The target was a GFA family protein from Hwanghaeella grinnelliae: MSDDRGGEHKGSCLCGGVRYTITGPLGGVTACHCRQCQKQTGLHFASIGVAFDDFRWDSEATLRRYRSSEKAERGFCCTCGSVLFWRNVMHDEIWITAGTLDQPTGVRIKQNVHTEFAGDFYTLPETTD

The starting binder was an antibody Fv, its heavy (HC) and light (LC) chains each numbered sequentially: VH: QVQLQQSGAELVRPGTSVKMSCKAAGYTSTDLALGWIKQRPGHGLEWIGDIYIKDGLTNYNEKFKVKATLTADTSSVTAYMQLSSLTSEDSAIYYCTRRLGYAFAYWGQGTLVTVSA VL: DIVMTQSPSSLAMSVGQKVTLSCKSSQSLDEDPFTGIGLAWYQQKPGQSPKMLVYFVSKRASGVPDRFIGSGSGTDFTLTISSVQAEDLADYFCQQDEDFRQTFGAGTKLELK

This is the structural model for those sequences.
Amino acid sequence: MSDDRGGEHKGSCLCGGVRYTITGPLGGVTACHCRQCQKQTGLHFASIGVAFDDFRWDSEATLRRYRSSEKAERGFCCTCGSVLFWRNVMHDEIWITAGTLDQPTGVRIKQNVHTEFAGDFYTLPETTD
Amino acid sequence: QVQLQQSGAELVRPGTSVKMSCKAAGYTSTDLALGWIKQRPGHGLEWIGDIYIKDGLTNYNEKFKVKATLTADTSSVTAYMQLSSLTSEDSAIYYCTRRLGYAFAYWGQGTLVTVSA
Amino acid sequence: DIVMTQSPSSLAMSVGQKVTLSCKSSQSLDEDPFTGIGLAWYQQKPGQSPKMLVYFVSKRASGVPDRFIGSGSGTDFTLTISSVQAEDLADYFCQQDEDFRQTFGAGTKLELK
């Protein structure tokens, strides 16, 4: 478990047109329940924050970027629709969709945020730690 | 590994303008933002603004919106700050920064601006 | 704007003593995984650029000794130096970033006797 967190972690969209590598340990997963996250994913947006020095794209071939607000950017695959990330463009970090990581990830959802906006059709995921 | 290389000290007259630079050495991607922070003796640290190199999006501290103009050159991964209508209150060290999340993780060496009649 | 109030303004300590620096925000700082705030601490030695010590309240920057311990929540944040060393002589600043509206505290000067 801990050793899996300290190495390289790879991920991709469903079709493989977007691929990435993360180096070093993965942080805990945050589930965001805001309305934008619901509209983009159909549920909550579970993601892990990664510093750009620890992140690289291995392929951006099908990556499409949507500027959802003045500073916010959301990435998705234009071929298969996988949601890849959210980021604030002024920050040197990227929030990667946990479901796009190759398993095993070694991480769990540690918190739910913006739960006041959670959809009426689901219950909050359980958290650990 | 990434270093922020700032332009040299400036001695300038009141009422003029000055333009300083900050190059993100060792980094080839334009997918980053650089920030600027002012430090005067006795006045602490003041954030001026940030610029996203890739498309030039800026975010200014309201206090500095007229005083400072941030621009960028994507080909050299360099940010510029121009300070206009200089007064003695603009005499300071100006730092270029990069963030890790919300914090200023990397700092340039600073550019000393001295405004003297 | 969120005002960051640091105390004390200056402090003289002996090597080996425990030091606690306070930083209080005028309103609660909430975590937001996308647009939220960072609460960070910086050290600045004379003639040098600031150096990040702690970010996200309690996460130590790379290469920062274990004696630097950040903690806090809500409006009350601290930086503790568990056993002060001679090289810790510096000014210490806290900083918040709520929705890209950064402010810094006025600083605490740590002097060594």
């Amino acid at each position: 478990m801990s050793d899996d967190r300290g190495g390289e972690h790879k991920g991709s969209c469903l079709c493989g047109g977007v691929r990435y590598t993360i180096t070093g340990p993965l942080g805990g997963v945050t589930a965001c329940h805001c309305r934008q996250c619901q509209k983009q994913t159909g549920l909550h947006f579970a993601s892990i924050g990664v510093a750009f020095d620890d992140f690289r794209w291995d392929s951006e071939a099908t990556l499409r970027r949507y500027r959802s607000s003045e500073k916010a950017e959301r990435g998705f695959c234009c071929t298969c629709g996988s949601v890849l990330f959210w980021r604030n463009v002024m920050h040197d970090e990227i929030w990667i969709t946990a479901g796009t990581l190759d398993q095993p990830t070694g991480v769990r959802i540690k918190q739910n945020v913006h739960t006041e906006f959670a959809g009426d059709f689901y219950t909050l995921p359980e958290t650990t730690d | 590994q990434v270093q922020l290389q700032q332009s040299g000290a400036e001695l300038v007259r009141p009422g003029t303008s000055v333009k300083m630079s900050c190059k993100a050495a060792g980094y080839t991607s334009t997918d980053l933002a650089l920030g600027w922070i002012k430090q005067r003796p006795g006045h602490g640290l003041e954030w001026i603004g940030d610029i996203y190199i890739k498309d030039g999006l800026t975010n200014y501290n309201e206090k500095f919106k007229v005083k400072a103009t941030l621009t960028a050159d994507t080909s050299s991964v360099t940010a510029y700050m121009q300070l206009s209508s200089l007064t003695s209150e603009d005499s300071a060290i100006y730092y270029c920064t990069r963030r890790l999340g919300y914090a200023f993780a990397y700092w340039g060496q600073g550019t000393l601006v001295t405004v003297s009649a | 704007d969120i005002v960051m109030t640091q105390s004390p303004s200056s402090l003289a300590m002996s090597v080996g003593q425990k030091v606690t620096l306070s930083c209080k925000s005028s309103q609660s700082l909430d975590e937001d995984p996308f647009t939220g705030i960072g609460l960070a601490w910086y050290q600045q030695k004379p003639g040098q650029s600031p150096k990040m010590l702690v970010y996200f309240v309690s996460k130590r920057a790379s290469g920062v000794p274990d004696r630097f311990i950040g903690s806090g929540s809500g409006t009350d944040f601290t930086l503790t130096i568990s056993s002060v060393q001679a090289e810790d002589l510096a000014d210490y600043f806290c900083q918040q970033d709520e929705d890209f509206r950064q402010t810094f505290g006025a600083g605490t000067k740590l002097e060594l006797k």

Every structure and binding effect here was computed rather than measured, and could be mistaken.

## Round 1: HC Asp31

With glutamate in place of HC Asp31, the predicted grip on the target neither tightened nor loosened. Both acids formed salt bridges with target Arg65 and Arg87, which probably mattered more than the lost contact with target Phe52. The starting binder remained the working design.

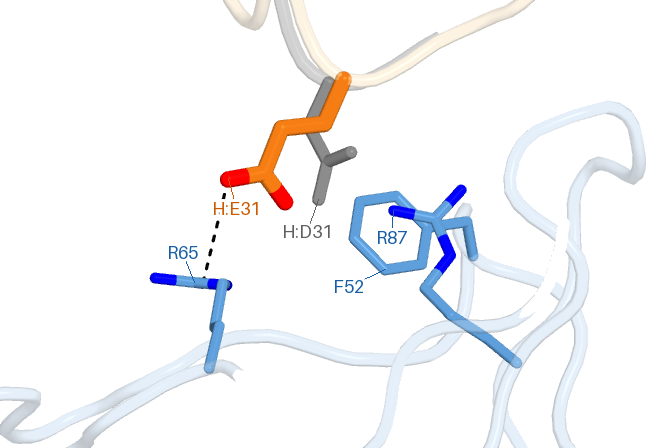
Glutamate (orange) in place of HC Asp31 (gray), with target Phe52, Arg65 and Arg87 (blue). In every panel, a dashed line is a polar contact in that particular model; only those that persist from model to model count as bonds in the text.

## Round 2: HC Arg98, LC Asp32

Compared with the working design, the binder carrying histidine in place of HC Arg98 and glutamine in place of LC Asp32 lost predicted affinity. The arginine had paired with target Asp92, while the LC aspartate had no stable partner. Losing that salt bridge was a plausible cause, but the new complex was too uncertain to interpret.

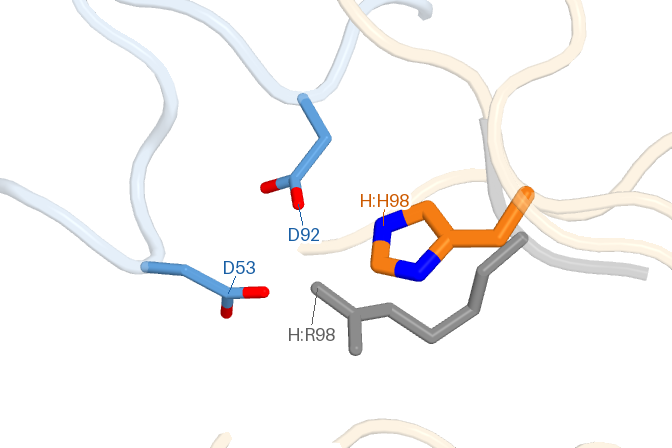
Histidine in place of HC Arg98, with target Asp53 and Asp92.

## Round 3: HC Gly101

Tryptophan in place of HC Gly101 greatly boosted predicted binding. Glycine, in the third HC binding loop, had only grazed the target. The broad indole ring lay against target Gly49, Val50, Ala51 and Glu93, and a backbone hydrogen bond reached that glutamate. Neighboring HC Arg99 and Leu100 also gained contacts, suggesting that filling this space settled the loop. This became the working design.

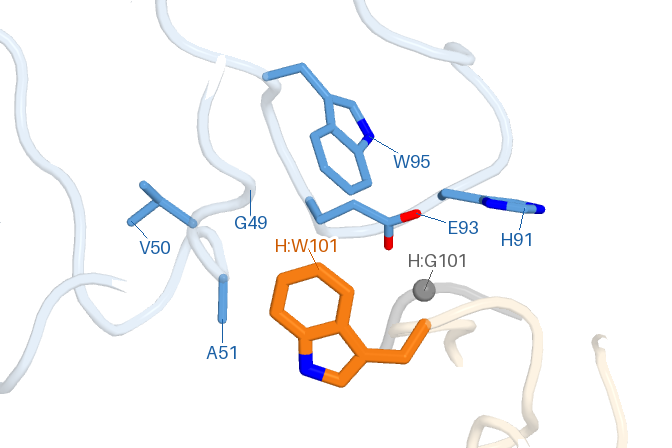
Tryptophan in place of HC Gly101, with target Gly49, Val50, Ala51 and Glu93.

## Round 4: HC Ala33

Binding was next computed for threonine in place of HC Ala33, and the result was a loss. Threonine kept alanine's contact with target Met90 and added a hydrogen bond to the backbone of target Val89, so the contacts did not explain the setback.

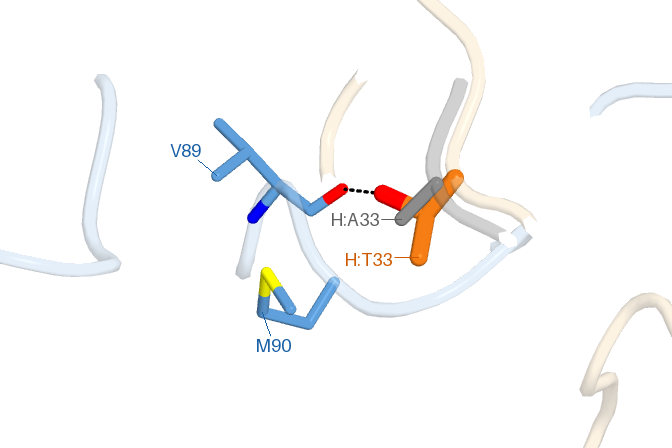
Threonine in place of HC Ala33, with target Val89 and Met90.

## Round 5: HC Asp31, HC Tyr102

With glutamate in place of HC Asp31 and leucine in place of HC Tyr102, the modelled grip tightened. The longer acid rested against target Arg65, keeping that salt bridge, and traded its bridge to target Arg87 for a backbone hydrogen bond. Leucine only brushed target His91, where tyrosine had packed. Neither mutation was tested alone on this background, and both were carried forward.

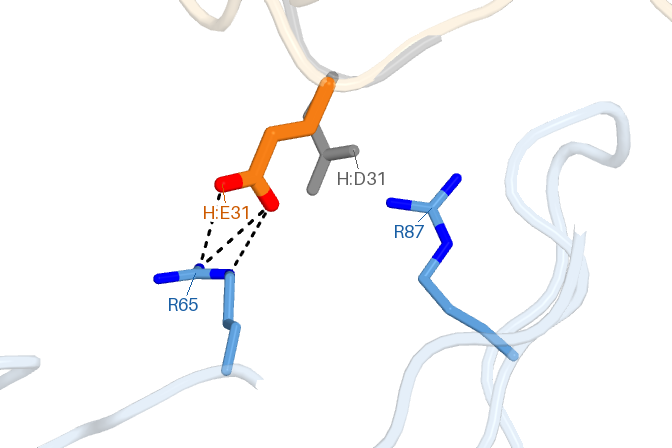
Glutamate in place of HC Asp31, with target Arg65 and Arg87.

## Round 6: HC Arg99, HC Trp101

Against the working design, the binder with threonine in place of HC Arg99 and tyrosine in place of HC Trp101 showed a large loss of predicted affinity. Threonine preserved the contacts with target His91 and Asp92. Tyrosine still held target Glu93 and hydrogen-bonded to the backbone of target Gly49, but its smaller ring no longer covered the strand from Gly49 to Ala51, the likelier source of the loss.

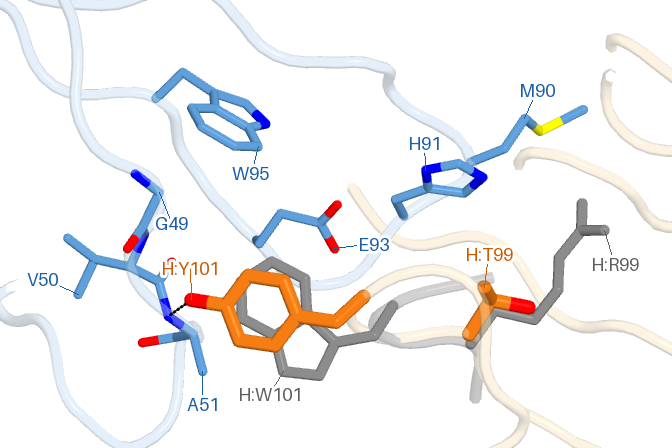
Tyrosine and threonine in place of HC Trp101 and Arg99, with target Gly49, Ala51, His91 and Glu93.

## Round 7: HC Tyr27, HC Leu100

Threonine in place of HC Tyr27, together with isoleucine in place of HC Leu100, left predicted binding about the same. The tyrosine had scarcely reached target Phe52, and isoleucine, similar to leucine in size and greasiness, met the same target residues: Ala51, Asp92 and Glu93. Neither mutation was kept.

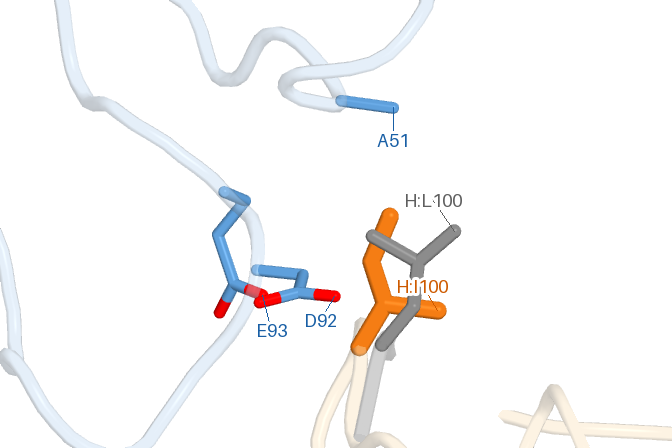
Isoleucine in place of HC Leu100, with target Ala51, Asp92 and Glu93.

## Round 8: HC Tyr27, HC Arg98

For valine in place of HC Tyr27 and lysine in place of HC Arg98, computed binding fell short of the working design. Valine had no lasting target contact, while lysine kept both the packing and the salt bridge with target Asp92. Arginine's flat, forked tip may have suited that carboxylate better, though the contacts showed no clear cause.

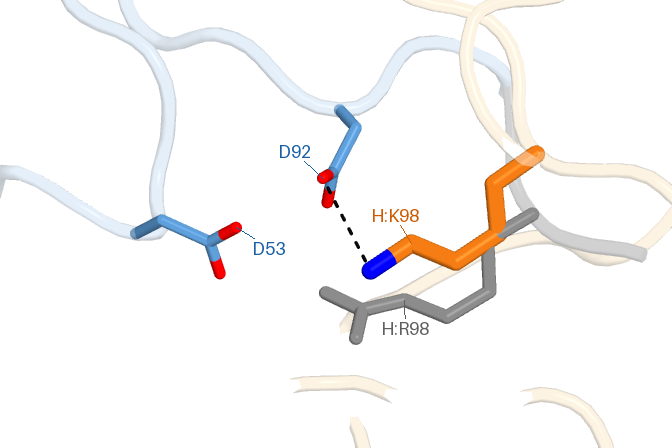
Lysine in place of HC Arg98, with target Asp53 and Asp92.

## Round 9: HC Arg98

With threonine alone in place of HC Arg98, the predicted grip loosened. A hydrogen bond to target Asp92 replaced the salt bridge and packing. This isolated the position, and suggested that a short, neutral side chain could not match arginine's reach and charge.

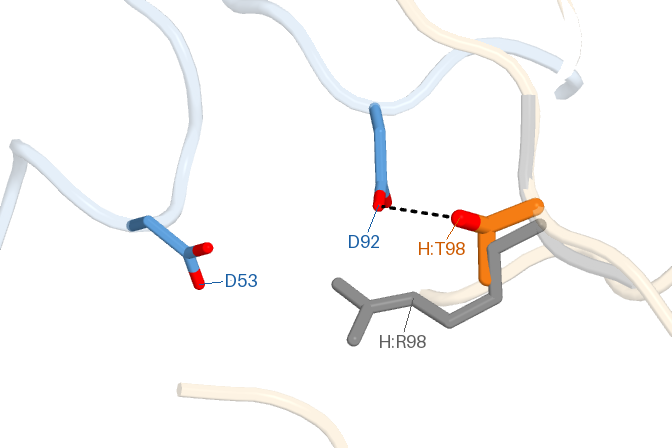
Threonine in place of HC Arg98, with target Asp53 and Asp92.

## Round 10: HC Tyr27, HC Arg98

Relative to the working design, alanine in place of HC Tyr27 with lysine in place of HC Arg98 lowered predicted affinity. Again lysine paired with target Asp92, and the faint contact with target Phe52 vanished. Since losing the tyrosine had been tolerated in round 7, suspicion fell on the lysine.

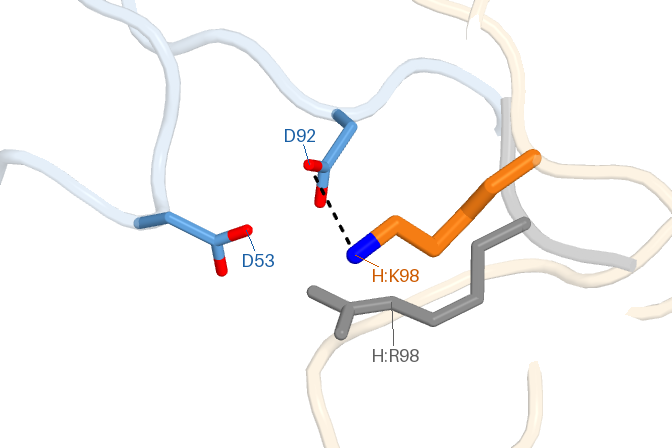
Lysine in place of HC Arg98, alongside target Asp53 and Asp92.

## Round 11: LC Phe34

In this binder, asparagine in place of LC Phe34 did not appreciably alter predicted binding. Phenylalanine, in the first LC binding loop, had nestled against target Thr30, Cys32, Trp95 and Val113, whereas the small amide only skimmed that patch. The ring's packing seemed dispensable, but the working design stayed unchanged.

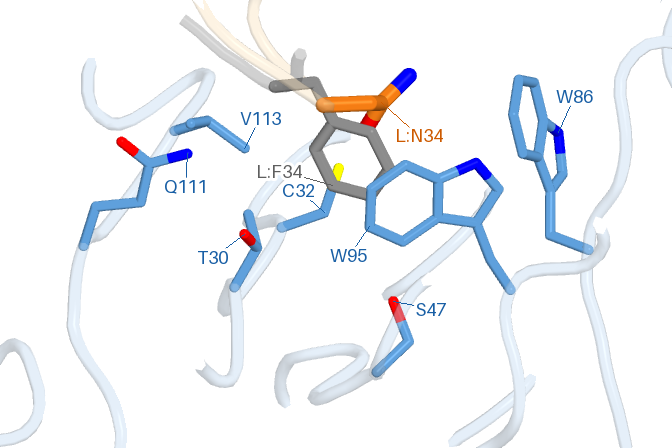
Asparagine in place of LC Phe34, with target Thr30, Cys32, Trp95 and Val113.

## Round 12: HC Leu100, HC Tyr106

When binding was modelled with arginine in place of HC Leu100 and histidine in place of HC Tyr106, the result was a steep loss. Arginine gained salt bridges to target Asp53 and Asp92 but gave up leucine's contact with target Glu93. Histidine lost tyrosine's hydrogen bond to target Asp53, and HC Arg98 no longer packed against target Asp92. The new charge pairs apparently could not make up the difference.

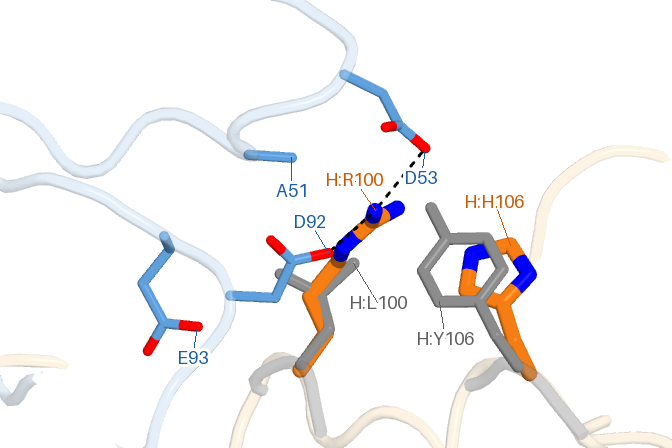
Arginine and histidine in place of HC Leu100 and Tyr106, with target Asp53, Asp92 and Glu93.

## Round 13: HC Leu32, LC Thr35

With glycine in place of HC Leu32 and serine in place of LC Thr35, the computed grip slackened. Leucine and glycine both touched the target only lightly, while serine lost most of threonine's contact with target Trp95. That loss, or a floppier HC loop, could have been responsible.

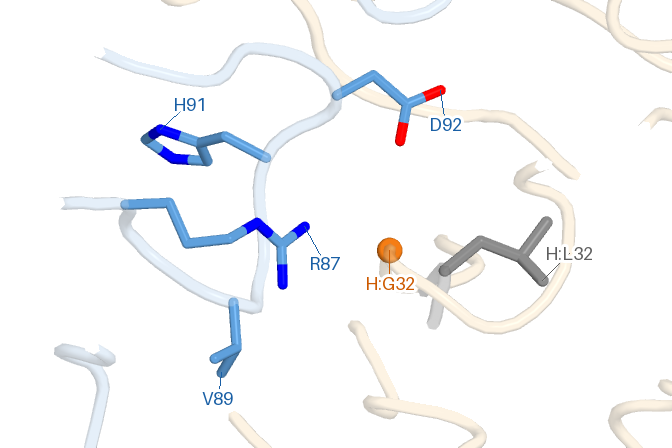
Glycine in place of HC Leu32, with target Arg87, Val89, His91 and Asp92.

## Round 14: HC Leu100, HC Trp101

Compared with the working design, the binder carrying lysine in place of HC Leu100 and leucine in place of HC Trp101 had far lower predicted affinity. Lysine kept only target Ala51. Leucine lost tryptophan's contacts with target Gly49 and Val50, and the loop's backbone hydrogen bonds to target Asp92 and Glu93 disappeared. As in round 6, a large loss accompanied the indole's removal, though alongside a second mutation.

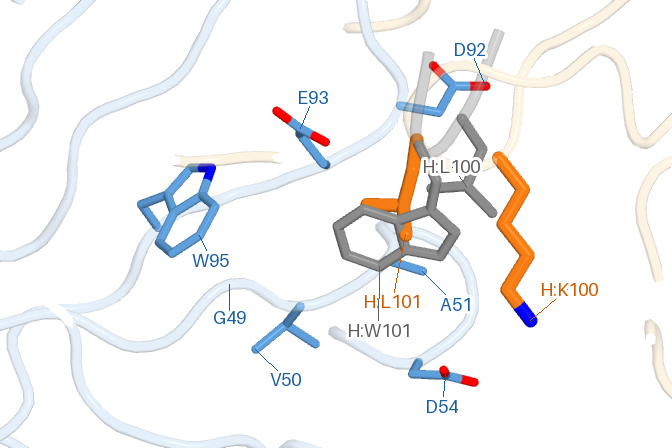
Leucine and lysine in place of HC Trp101 and Leu100, with target Gly49, Val50, Ala51 and Glu93.

## Round 15: HC Leu100, LC Phe34

Histidine in place of HC Leu100 and tryptophan in place of LC Phe34 together made little difference to predicted binding. Histidine made only glancing contact with target Ala51 and Asp92, where leucine had packed, and tryptophan covered the same patch as phenylalanine. The effects may have been small or may have cancelled, and neither mutation was retained.

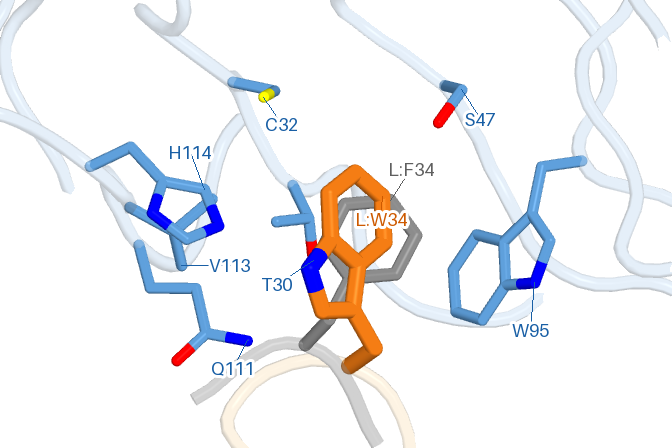
Tryptophan in place of LC Phe34, with target Thr30, Cys32, Trp95 and Val113.

## Round 16: HC Leu57

For phenylalanine in place of HC Leu57, the binding prediction came out below the working design. Both side chains, in the second HC binding loop, lay against target Glu70, Lys71 and Met90, leaving the decline unexplained.

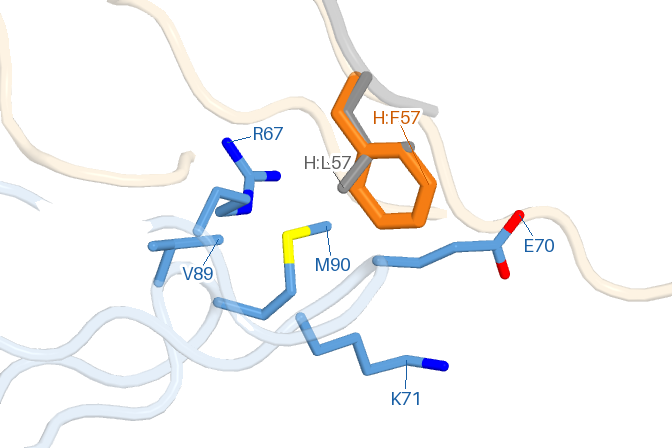
Phenylalanine in place of HC Leu57, with target Glu70, Lys71 and Met90.

## Round 17: HC Asp50, LC Phe34

With serine in place of HC Asp50 and tyrosine in place of LC Phe34, the predicted grip tightened. Tyrosine kept the ring's packing and added a hydrogen bond to target Ser47, plus a backbone one to target Gln111. Serine made little contact with target Met90, but removed a charge that had sat against this nonpolar residue. Either mutation could have helped, and both were kept.

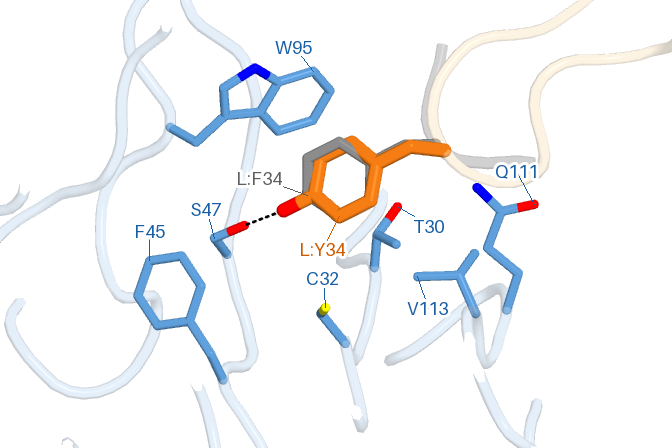
Tyrosine in place of LC Phe34, with target Cys32, Ser47, Trp95 and Gln111.

## What the predictions favored

The best design overall came from round 17 and was predicted to bind far better than the start: VH: QVQLQQSGAELVRPGTSVKMSCKAAGYTSTELALGWIKQRPGHGLEWIGSIYIKDGLTNYNEKFKVKATLTADTSSVTAYMQLSSLTSEDSAIYYCTRRLWLAFAYWGQGTLVTVSA VL: DIVMTQSPSSLAMSVGQKVTLSCKSSQSLDEDPYTGIGLAWYQQKPGQSPKMLVYFVSKRASGVPDRFIGSGSGTDFTLTISSVQAEDLADYFCQQDEDFRQTFGAGTKLELK

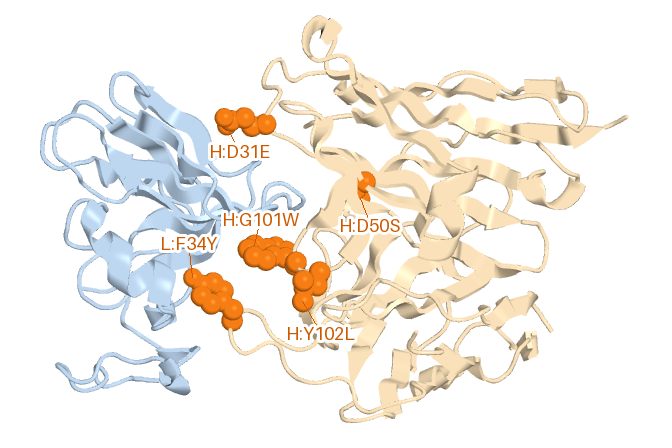
The whole final complex, with the target pale blue, the binder pale orange and the mutated side chains as orange spheres.

That design carried HC Glu31, Ser50, Trp101 and Leu102, plus LC Tyr34. Above all, the predictions favored tryptophan at HC 101, spanning target Gly49 to Ala51 and Glu93, and arginine at HC 98, paired with target Asp92. Supporting these were leucine or isoleucine at HC 100, tyrosine at HC 106 bonded to target Asp53, and an acid at HC 31 facing target Arg65. LC 34 was tolerant, with tyrosine faring best, in company with HC Ser50.

The predictions argued against enlarging HC Ala33 to threonine or HC Leu57 to phenylalanine, and against replacing HC Arg98. On the evidence of paired mutations, they also disfavored shrinking HC Trp101, putting a positive charge at HC 100, and trimming HC Leu32 and LC Thr35 together.